The target was SecA, the preprotein translocase subunit, from Bacteroidota.

Target sequence: MFGLFKKKEDEVKVVDKVVISEEAKLQVMYSYWNQNKNIQFIFWFDETLRLAESYFATQTNESIVLLTAREASAHLLNGKIAVFAEHYPIHSKEDALYKKLNLQKVEVFSSLREPLFNKFGGDKIIQLMQQLGMKEDEVIEHKMISKAIRNAQDKIEKKVPFEQTAQSQEDWLAKNSPDQNTGQ

Starting minibinder: MEKYFKALEEMVAFLKEAAKEKIKETDDEEDKELLKEFIEELDKMAKEVAEKLKKGKPSAIMEIIRNGLVFLLVFYNDDEIKEKFKEIVNKYLG

Modelled complex:
């Protein structure tokens, strides 16, 4: 009873950094790390990590440590700024990890082309923004966008009583939310 | 510069009305609360953009596009909203 009323004060603050494409997201992430080598990227899905690893190898000879959420620990993050390369579709899983890692504030990168965002934006909205002068590497950041993402995650969580894990965001949605593509 | 003020006025009015219509359509109280908060934030955003336009900074209009339209489309993926908003932008800025 009393624990439910104190949950809001314990919630980790999320700052969403939204980019229009996956390629642009990787470019912005690399630039962000290059400006501050104290950043530690964390990935929920193995496929996302593999793509970032391949991209970073084209950009530098430096060894960049990339962690999955499973590998992340407060010890490994000591003295580093945790930056997530994606959202997990279920927020309670994110919050549990953020608290395990003793994070007070987290930054999360997303692209409008990710499967989680696919029904939100699509190619038409990206094209419209580019026609209106939005640069490819521009980062969209607003508290209302963060709240909209959280609301969408909460709705997904209500519909997934028995989660199946996956290697990619796309596969996760196909396994756990099969009506995602039809709007059920 | 006058076209930017007209665009701002029409874009904000459209986004507010779109949010109000979604409030009427949903039974989800959390959705209603977010949409009402969005309307308030849009008004604040509009005032800030208007001040920047008065200072001769026309690129400030992009703030409405980035934050207002993306919020609605993240919340509701509605092709009618996309097309109507594009028409308003093209009318003044195209």
């Amino acid at each position: 009873m009393f624990g439910l009323f104190k949950k809001k004060e314990d919630e980790v603050k999320v700052v969403d950094k939204v980019v229009i494409s996956e390629e642009a997201k990787l470019q912005v992430m690399y630039s962000y790390w290059n400006q501050n080598k104290n950043i530690q990227f964390i990935f929920w899905f193995d496929e996302t990590l593999r793509l970032a690893e391949s991209y970073f190898a084209t950009q530098t000879n430096e060894s960049i440590v990339l962690l999955t959420a499973r590998e992340a620990s407060a010890h490994l993050l000591n003295g580093k700024i945790a930056v997530f390369a994606e959202h997990y579709p279920i927020h309670s899983k994110e919050d549990a990890l953020y608290k395990k890692l003793n994070l007070q504030k987290v930054e999360v990168f997303s692209s409008l082309r990710e499967p989680l965002f696919n029904k939100f934006g699509g190619d038409k909205i990206i094209q419209l923004m580019q026609q209106l002068g939005m640069k490819e590497d521009e980062v969209i950041e607003h508290k209302m966008i963060s709240k909209a993402i959280r609301n969408a995650q909460d709705k997904i969580e209500k519909k997934v009583p028995f989660e199946q894990t996956a290697q990619s965001q796309e596969d996760w949605l196909a396994k756990n939310s099969p009506d995602q593509n039809t709007g059920q | 510069m006058e076209k930017y003020f007209k665009a701002l006025e029409e874009m904000v009015a459209f986004l507010k009305e779109a949010a109000k219509e979604k409030i009427k359509e949903t039974d989800d109280e959390e959705d209603k609360e977010l949409l009402k908060e969005f309307i308030e934030e849009l008004d604040k955003m509009a005032k800030e953009v208007a001040e920047k336009l008065k200072k001769g900074k026309p690129s400030a209009i992009m703030e409405i596009i980035r934050n207002g339209l993306v919020f609605l489309l993240v919340f509701y993926n509605d092709d009618e909203i996309k097309e109507k908003f594009k028409e308003i932008v093209n009318k003044y800025l195209g």

Every structure and binding change here was computed, and none was observed in an experiment.

We began with K86R, at a lysine in the binder's fourth helix that lay against the target's Leu128. With this mutation, the predicted interaction stayed about the same. Arginine kept that contact and added a hydrogen bond to the target's Gln131, apparently of little value. The starting sequence remained the working design.

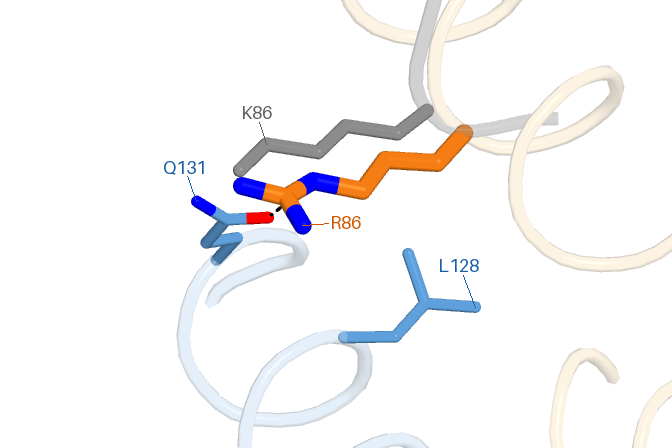
K86R beside Leu128 and Gln131, with the old side chain gray, the new one orange and target residues blue. The close-ups each come from a single predicted structure, whose polar contacts are dashed; the text follows the consensus of the predictions, so the two can differ.

Next came F71W, in the third helix, where phenylalanine touched the target's Met144 and Ala148. The computed effect on binding was neutral. Tryptophan traded Ala148 for Ile145, suggesting that a larger ring fitted without offering more. We kept phenylalanine.

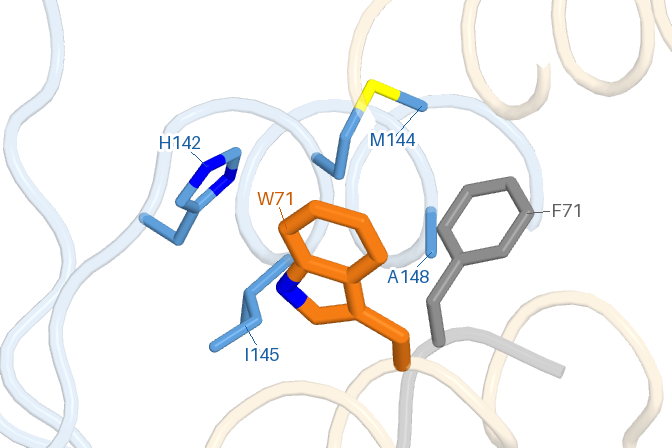
F71W with the target's His142, Met144, Ile145 and Ala148.

Round three combined I61V/M62K in the same helix. Ile61 had no lasting target contact, while Met62 rested on the target's Leu132. This binder was predicted to bind more tightly and became the working design. Val61 still made no steady contact and Lys62 only grazed Leu132, but the binder's Arg66 gained packing against Met129 and a hydrogen bond to the Leu132 backbone. The benefit may have been indirect, and neither mutation could be credited alone.

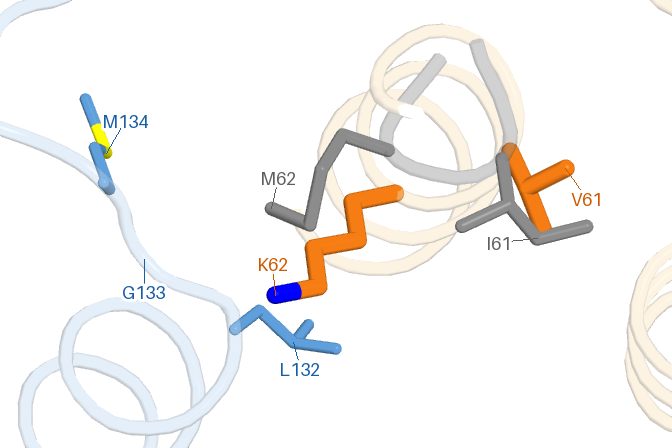
I61V/M62K near the target's Leu132, Gly133 and Met134.

F71H/F75I replaced two third-helix rings: Phe71, on the target's Met144 and Ala148, and Phe75, which brushed Ala148 and Asn151. Against the working design, predicted binding fell. The binder shifted, His71 only skimmed His142 and Met144, and Ile75 made no steady contact. The smaller side chains probably covered this largely nonpolar surface less well.

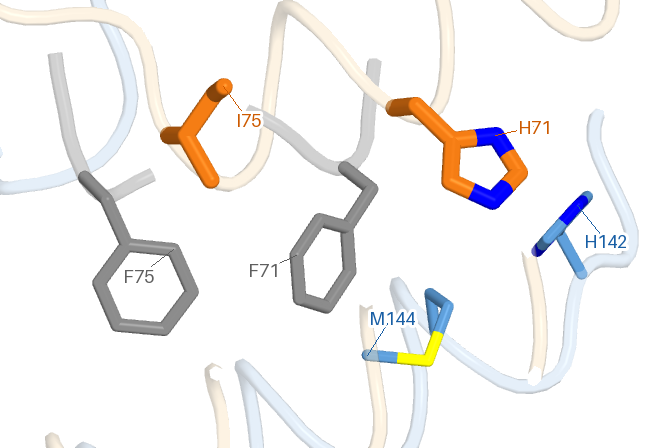
F71H/F75I with the target's His142 and Met144, the old binder overlaid on the new pose.

E30D shortened a second-helix glutamate that formed a salt bridge with the target's Lys158. The model classed it as affinity-neutral, and we left it behind. Aspartate hardly reached Asn151 or Lys158, so that bridge seemed dispensable.

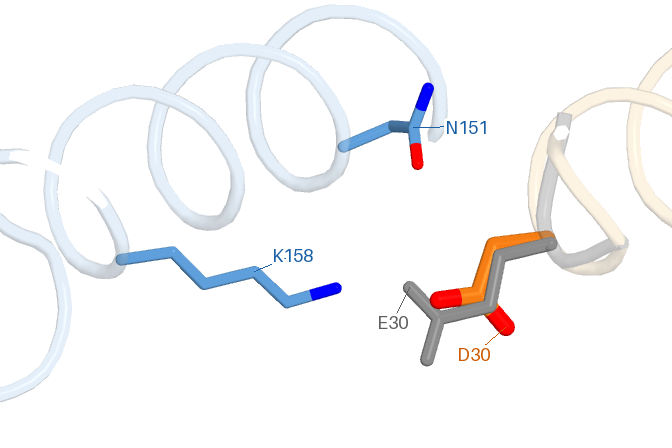
E30D with the target's Asn151 and Lys158.

T26I changed a binder loop residue with no stable target contact. Once it was introduced, the predicted interaction weakened sharply. Isoleucine did not engage the target either, yet the binder's Glu41 and Met45 lost His142, and Arg66 lost Met129. The local contacts did not explain this, though the loop may help position the helices.

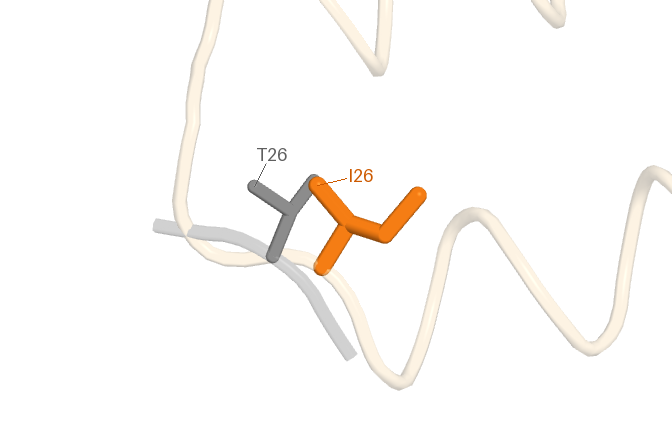
T26I, with no target residue near enough to draw.

L34I/E37A altered the second helix, where Leu34 lay against the target's Lys147 and Asn151, and Glu37 touched Met144 and formed a salt bridge with Lys147. The modelled effect on binding was detrimental. Ile34 kept only Asn151, and Ala37 only Met144. Losing both residues' hold on Lys147 was a plausible cause, though their shares could not be separated.

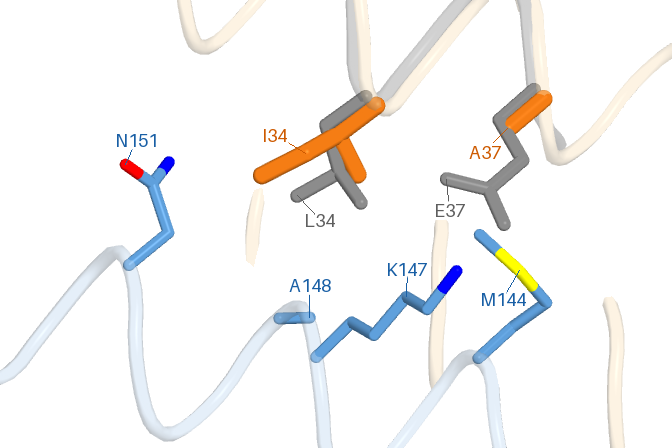
L34I/E37A with the target's Met144, Lys147, Ala148 and Asn151.

K62M/F71M restored methionine where the binder's Lys62 grazed the target's Leu132, and replaced the ring that sat on Met144 and Ala148. This variant was expected to bind more loosely. Met62 regained its packing on Leu132, and Met71 touched Met144 and Ile145. A flexible chain may be a poor substitute for a large ring, but the reversal at 62 could also have been responsible.

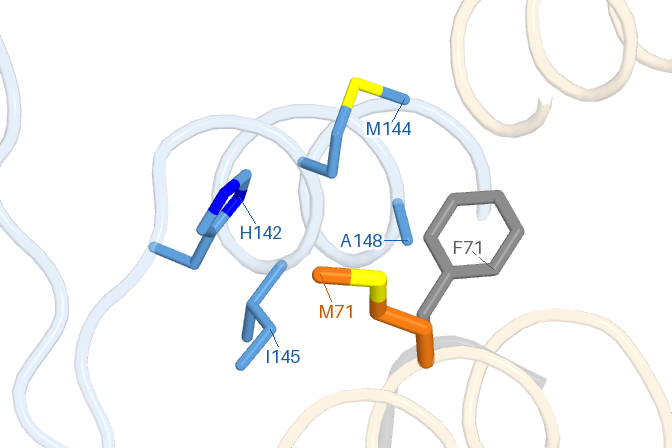
F71M with the target's His142, Met144, Ile145 and Ala148.

In L34I/E41D, the binder's Leu34, on Lys147 and Asn151, changed along with Glu41, which lay along the target's His142, Lys143 and Met144 and paired with the lysine's charge. Relative to the working design, computed binding was reduced. Ile34 again lost Lys147. The shorter Asp41 hydrogen-bonded to His142 and kept Met144, but gave up Lys143, which paired with the binder's Glu37 instead. Either mutation could have carried the cost.

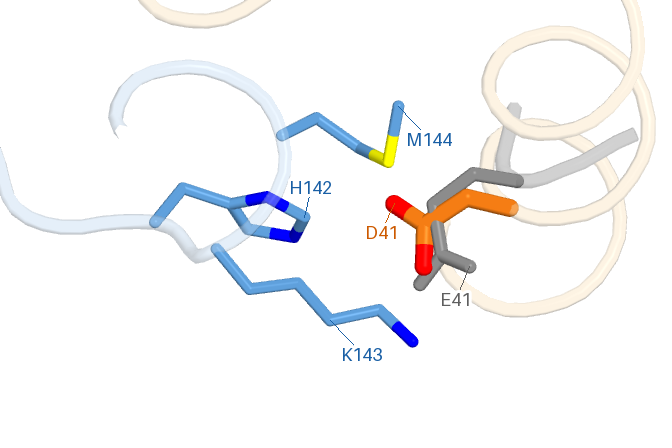
E41D with the target's His142, Lys143 and Met144.

L34F then changed only that leucine beside the target's Lys147 and Asn151. The prediction was strongly affinity-reducing. Phenylalanine reached Met144, Lys147 and Ala148, but the binder moved, and its Glu41 and Met45 came away from His142. Together with the isoleucine variants, this suggested a site suited to leucine's particular shape.

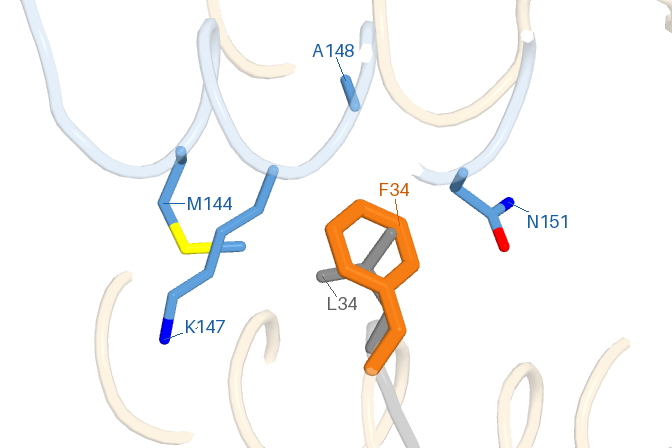
L34F with the target's Met144, Lys147, Ala148 and Asn151.

R66T removed a third-helix arginine that lay on the target's Met129, Leu132 and Met134, hydrogen-bonded to the Leu132 backbone and formed a salt bridge with Glu138. With threonine there, the modelled interaction weakened. Of those partners only Met129 remained. Arginine probably suited this spot because its long stem covered nonpolar residues while its charged tip reached polar ones.

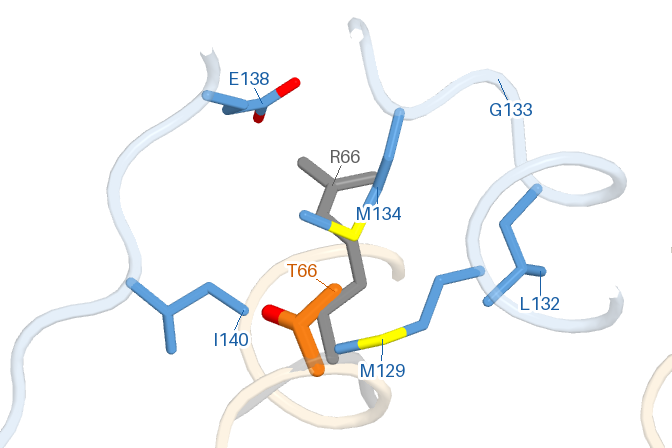
R66T with the target's Met129, Leu132, Gly133, Met134, Glu138 and Ile140.

V70I enlarged a third-helix valine nestled against the target's Ile140 and Ile145. Its predicted effect on binding was unfavorable. Isoleucine kept both and added Met129, so the contacts gave no clear explanation; perhaps the extra carbon crowded a snug site.

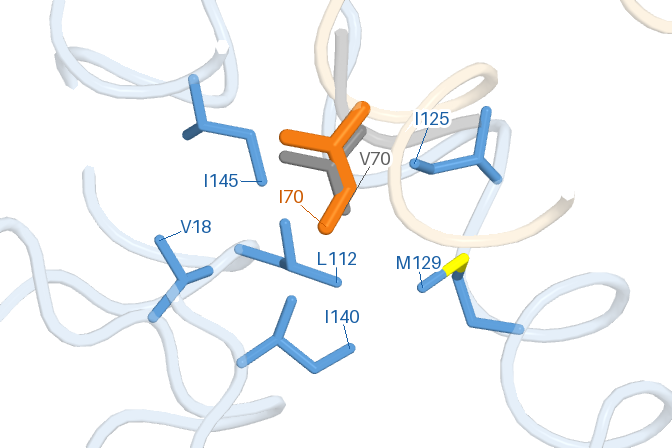
V70I among the target's Ile125, Met129, Ile140 and Ile145.

N77Y lay in the loop after the third helix, where asparagine made only glancing contact with the target's Gly121 and Asn181. The mutant was predicted to bind more tightly, and we adopted it as the working design. Tyrosine settled against Lys124, while the binder's Val74 gained contact with Gly122 and a backbone hydrogen bond to Gly121. The ring on the lysine's nonpolar stem, and the closer backbone approach, apparently outweighed a lost salt bridge between the binder's Asp79 and Lys124.

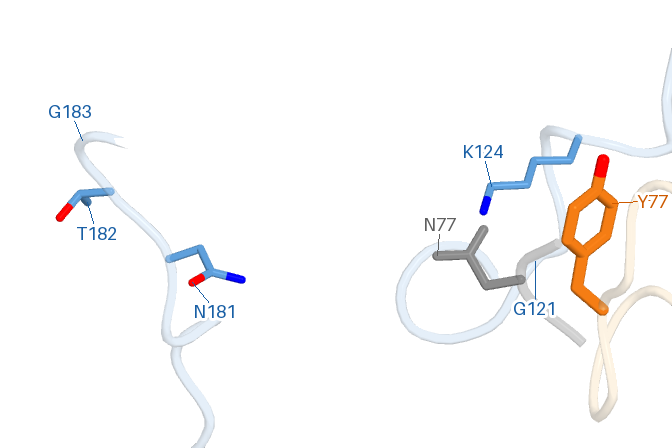
N77Y near the target's Gly121, Lys124 and Asn181.

L69V trimmed a third-helix leucine that touched the target's Leu128 and Met129. Compared with the working design, predicted binding improved, so this mutation was carried forward too. Valine kept both partners. Elsewhere on the binder, Arg66 gained a hydrogen bond to the Gly133 backbone, Val70 reached Met129, and Phe75 reached Phe120. Less bulk may have let the helix seat more closely.

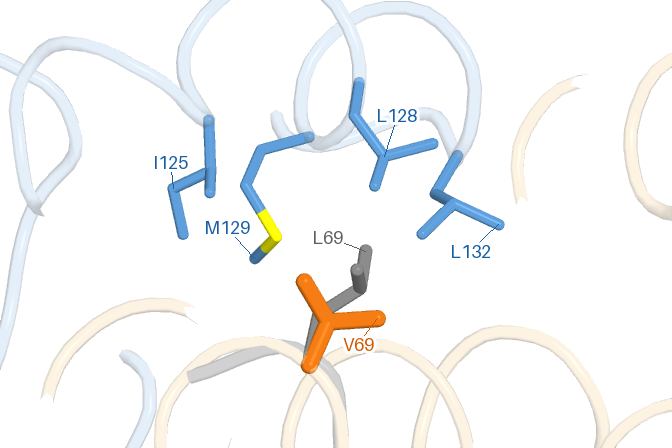
L69V with the target's Ile125, Leu128, Met129 and Leu132.

F75Y added a hydroxyl to a binder ring that by now sat among the target's Phe117, Phe120, Ala148, Ile149 and Ala152. The model classed it as strongly affinity-reducing. Tyrosine kept Ala148 and hydrogen-bonded to Asn151, but left the rest of the pocket. Its polar tip was probably unwelcome in that hydrophobic space, and the new bond did not compensate.

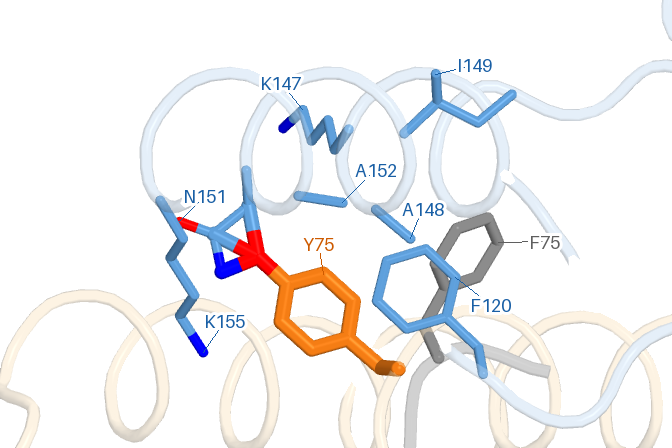
F75Y near the target's Phe120, Ala148, Ile149, Asn151 and Ala152.

E41R/F75I changed the same pocket-filling ring and reversed the charge of the binder's Glu41, partner of the target's Lys143. With both in place, the computed interaction became far weaker. The binder shifted, Arg41 scarcely touched His142, and Ile75 had no lasting contact. Repulsion from Lys143 and an emptied pocket were both plausible causes.

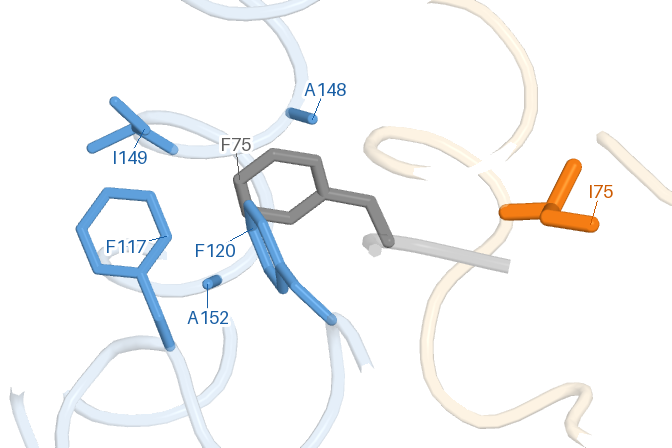
F75I with the target's Phe117, Phe120, Ala148, Ile149 and Ala152.

E37R reversed another charge, at the binder glutamate that touched the target's Met144 and bridged to Lys147. The predicted effect on binding was neutral, and the working design stayed as it was. Arginine kept Met144 despite sitting near the like-charged Lys147. That salt bridge therefore seemed to matter little, which hinted that the L34I/E37A loss came from packing.

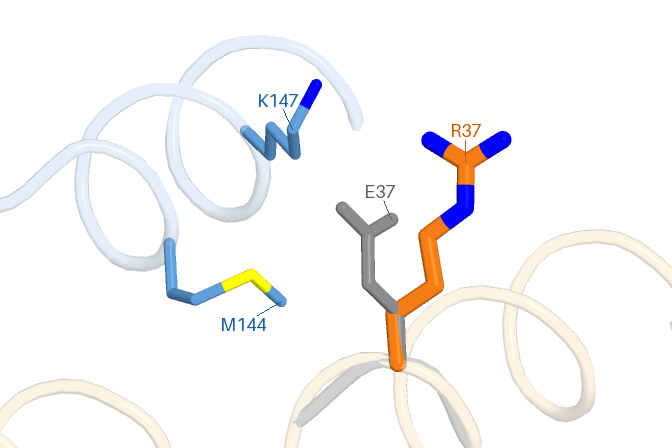
E37R with the target's Met144 and Lys147.

The best design overall carried I61V/M62K/L69V/N77Y. It was predicted to bind far better than the start, with a confidently modelled interface.

Final sequence: MEKYFKALEEMVAFLKEAAKEKIKETDDEEDKELLKEFIEELDKMAKEVAEKLKKGKPSAVKEIIRNGVVFLLVFYYDDEIKEKFKEIVNKYLG

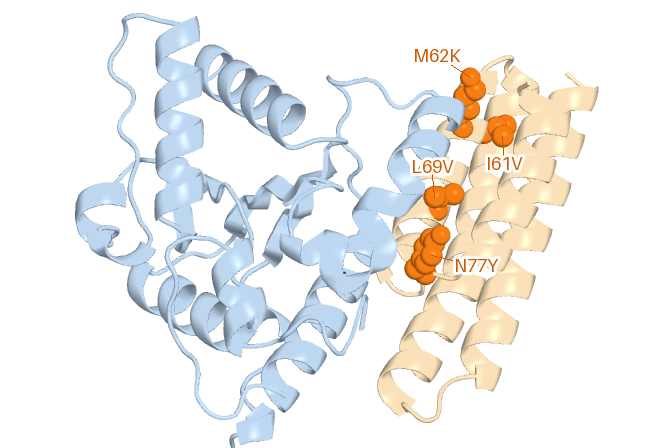
The final complex, with the target pale blue, the binder pale orange and side chains that differ from the start as orange spheres.

For this target, the predictions favored a closely fitted hydrophobic center on the binder's third helix: Phe75 in the pocket around the target's Phe117, Phe120 and Ile149, a large aromatic ring at 71 over Met144, and compact valines at 69 and 70 beside Met129. Around that center they favored Arg66 reaching the target's backbone and Glu138, Tyr77 against Lys124, and Leu34 along Lys147 and Asn151. Glu41 facing Lys143 and the Val61/Lys62 pair also looked worth keeping, though none of those residues was tested alone.

The predictions argued against extra bulk at binder positions 34 and 70, a hydroxyl on the ring at 75, a short side chain at 66, and isoleucine in place of the loop's Thr26. Polar contacts at 30, 37 and 86 could change with little computed effect, so the fit of the nonpolar side chains appeared to matter more than those peripheral bonds.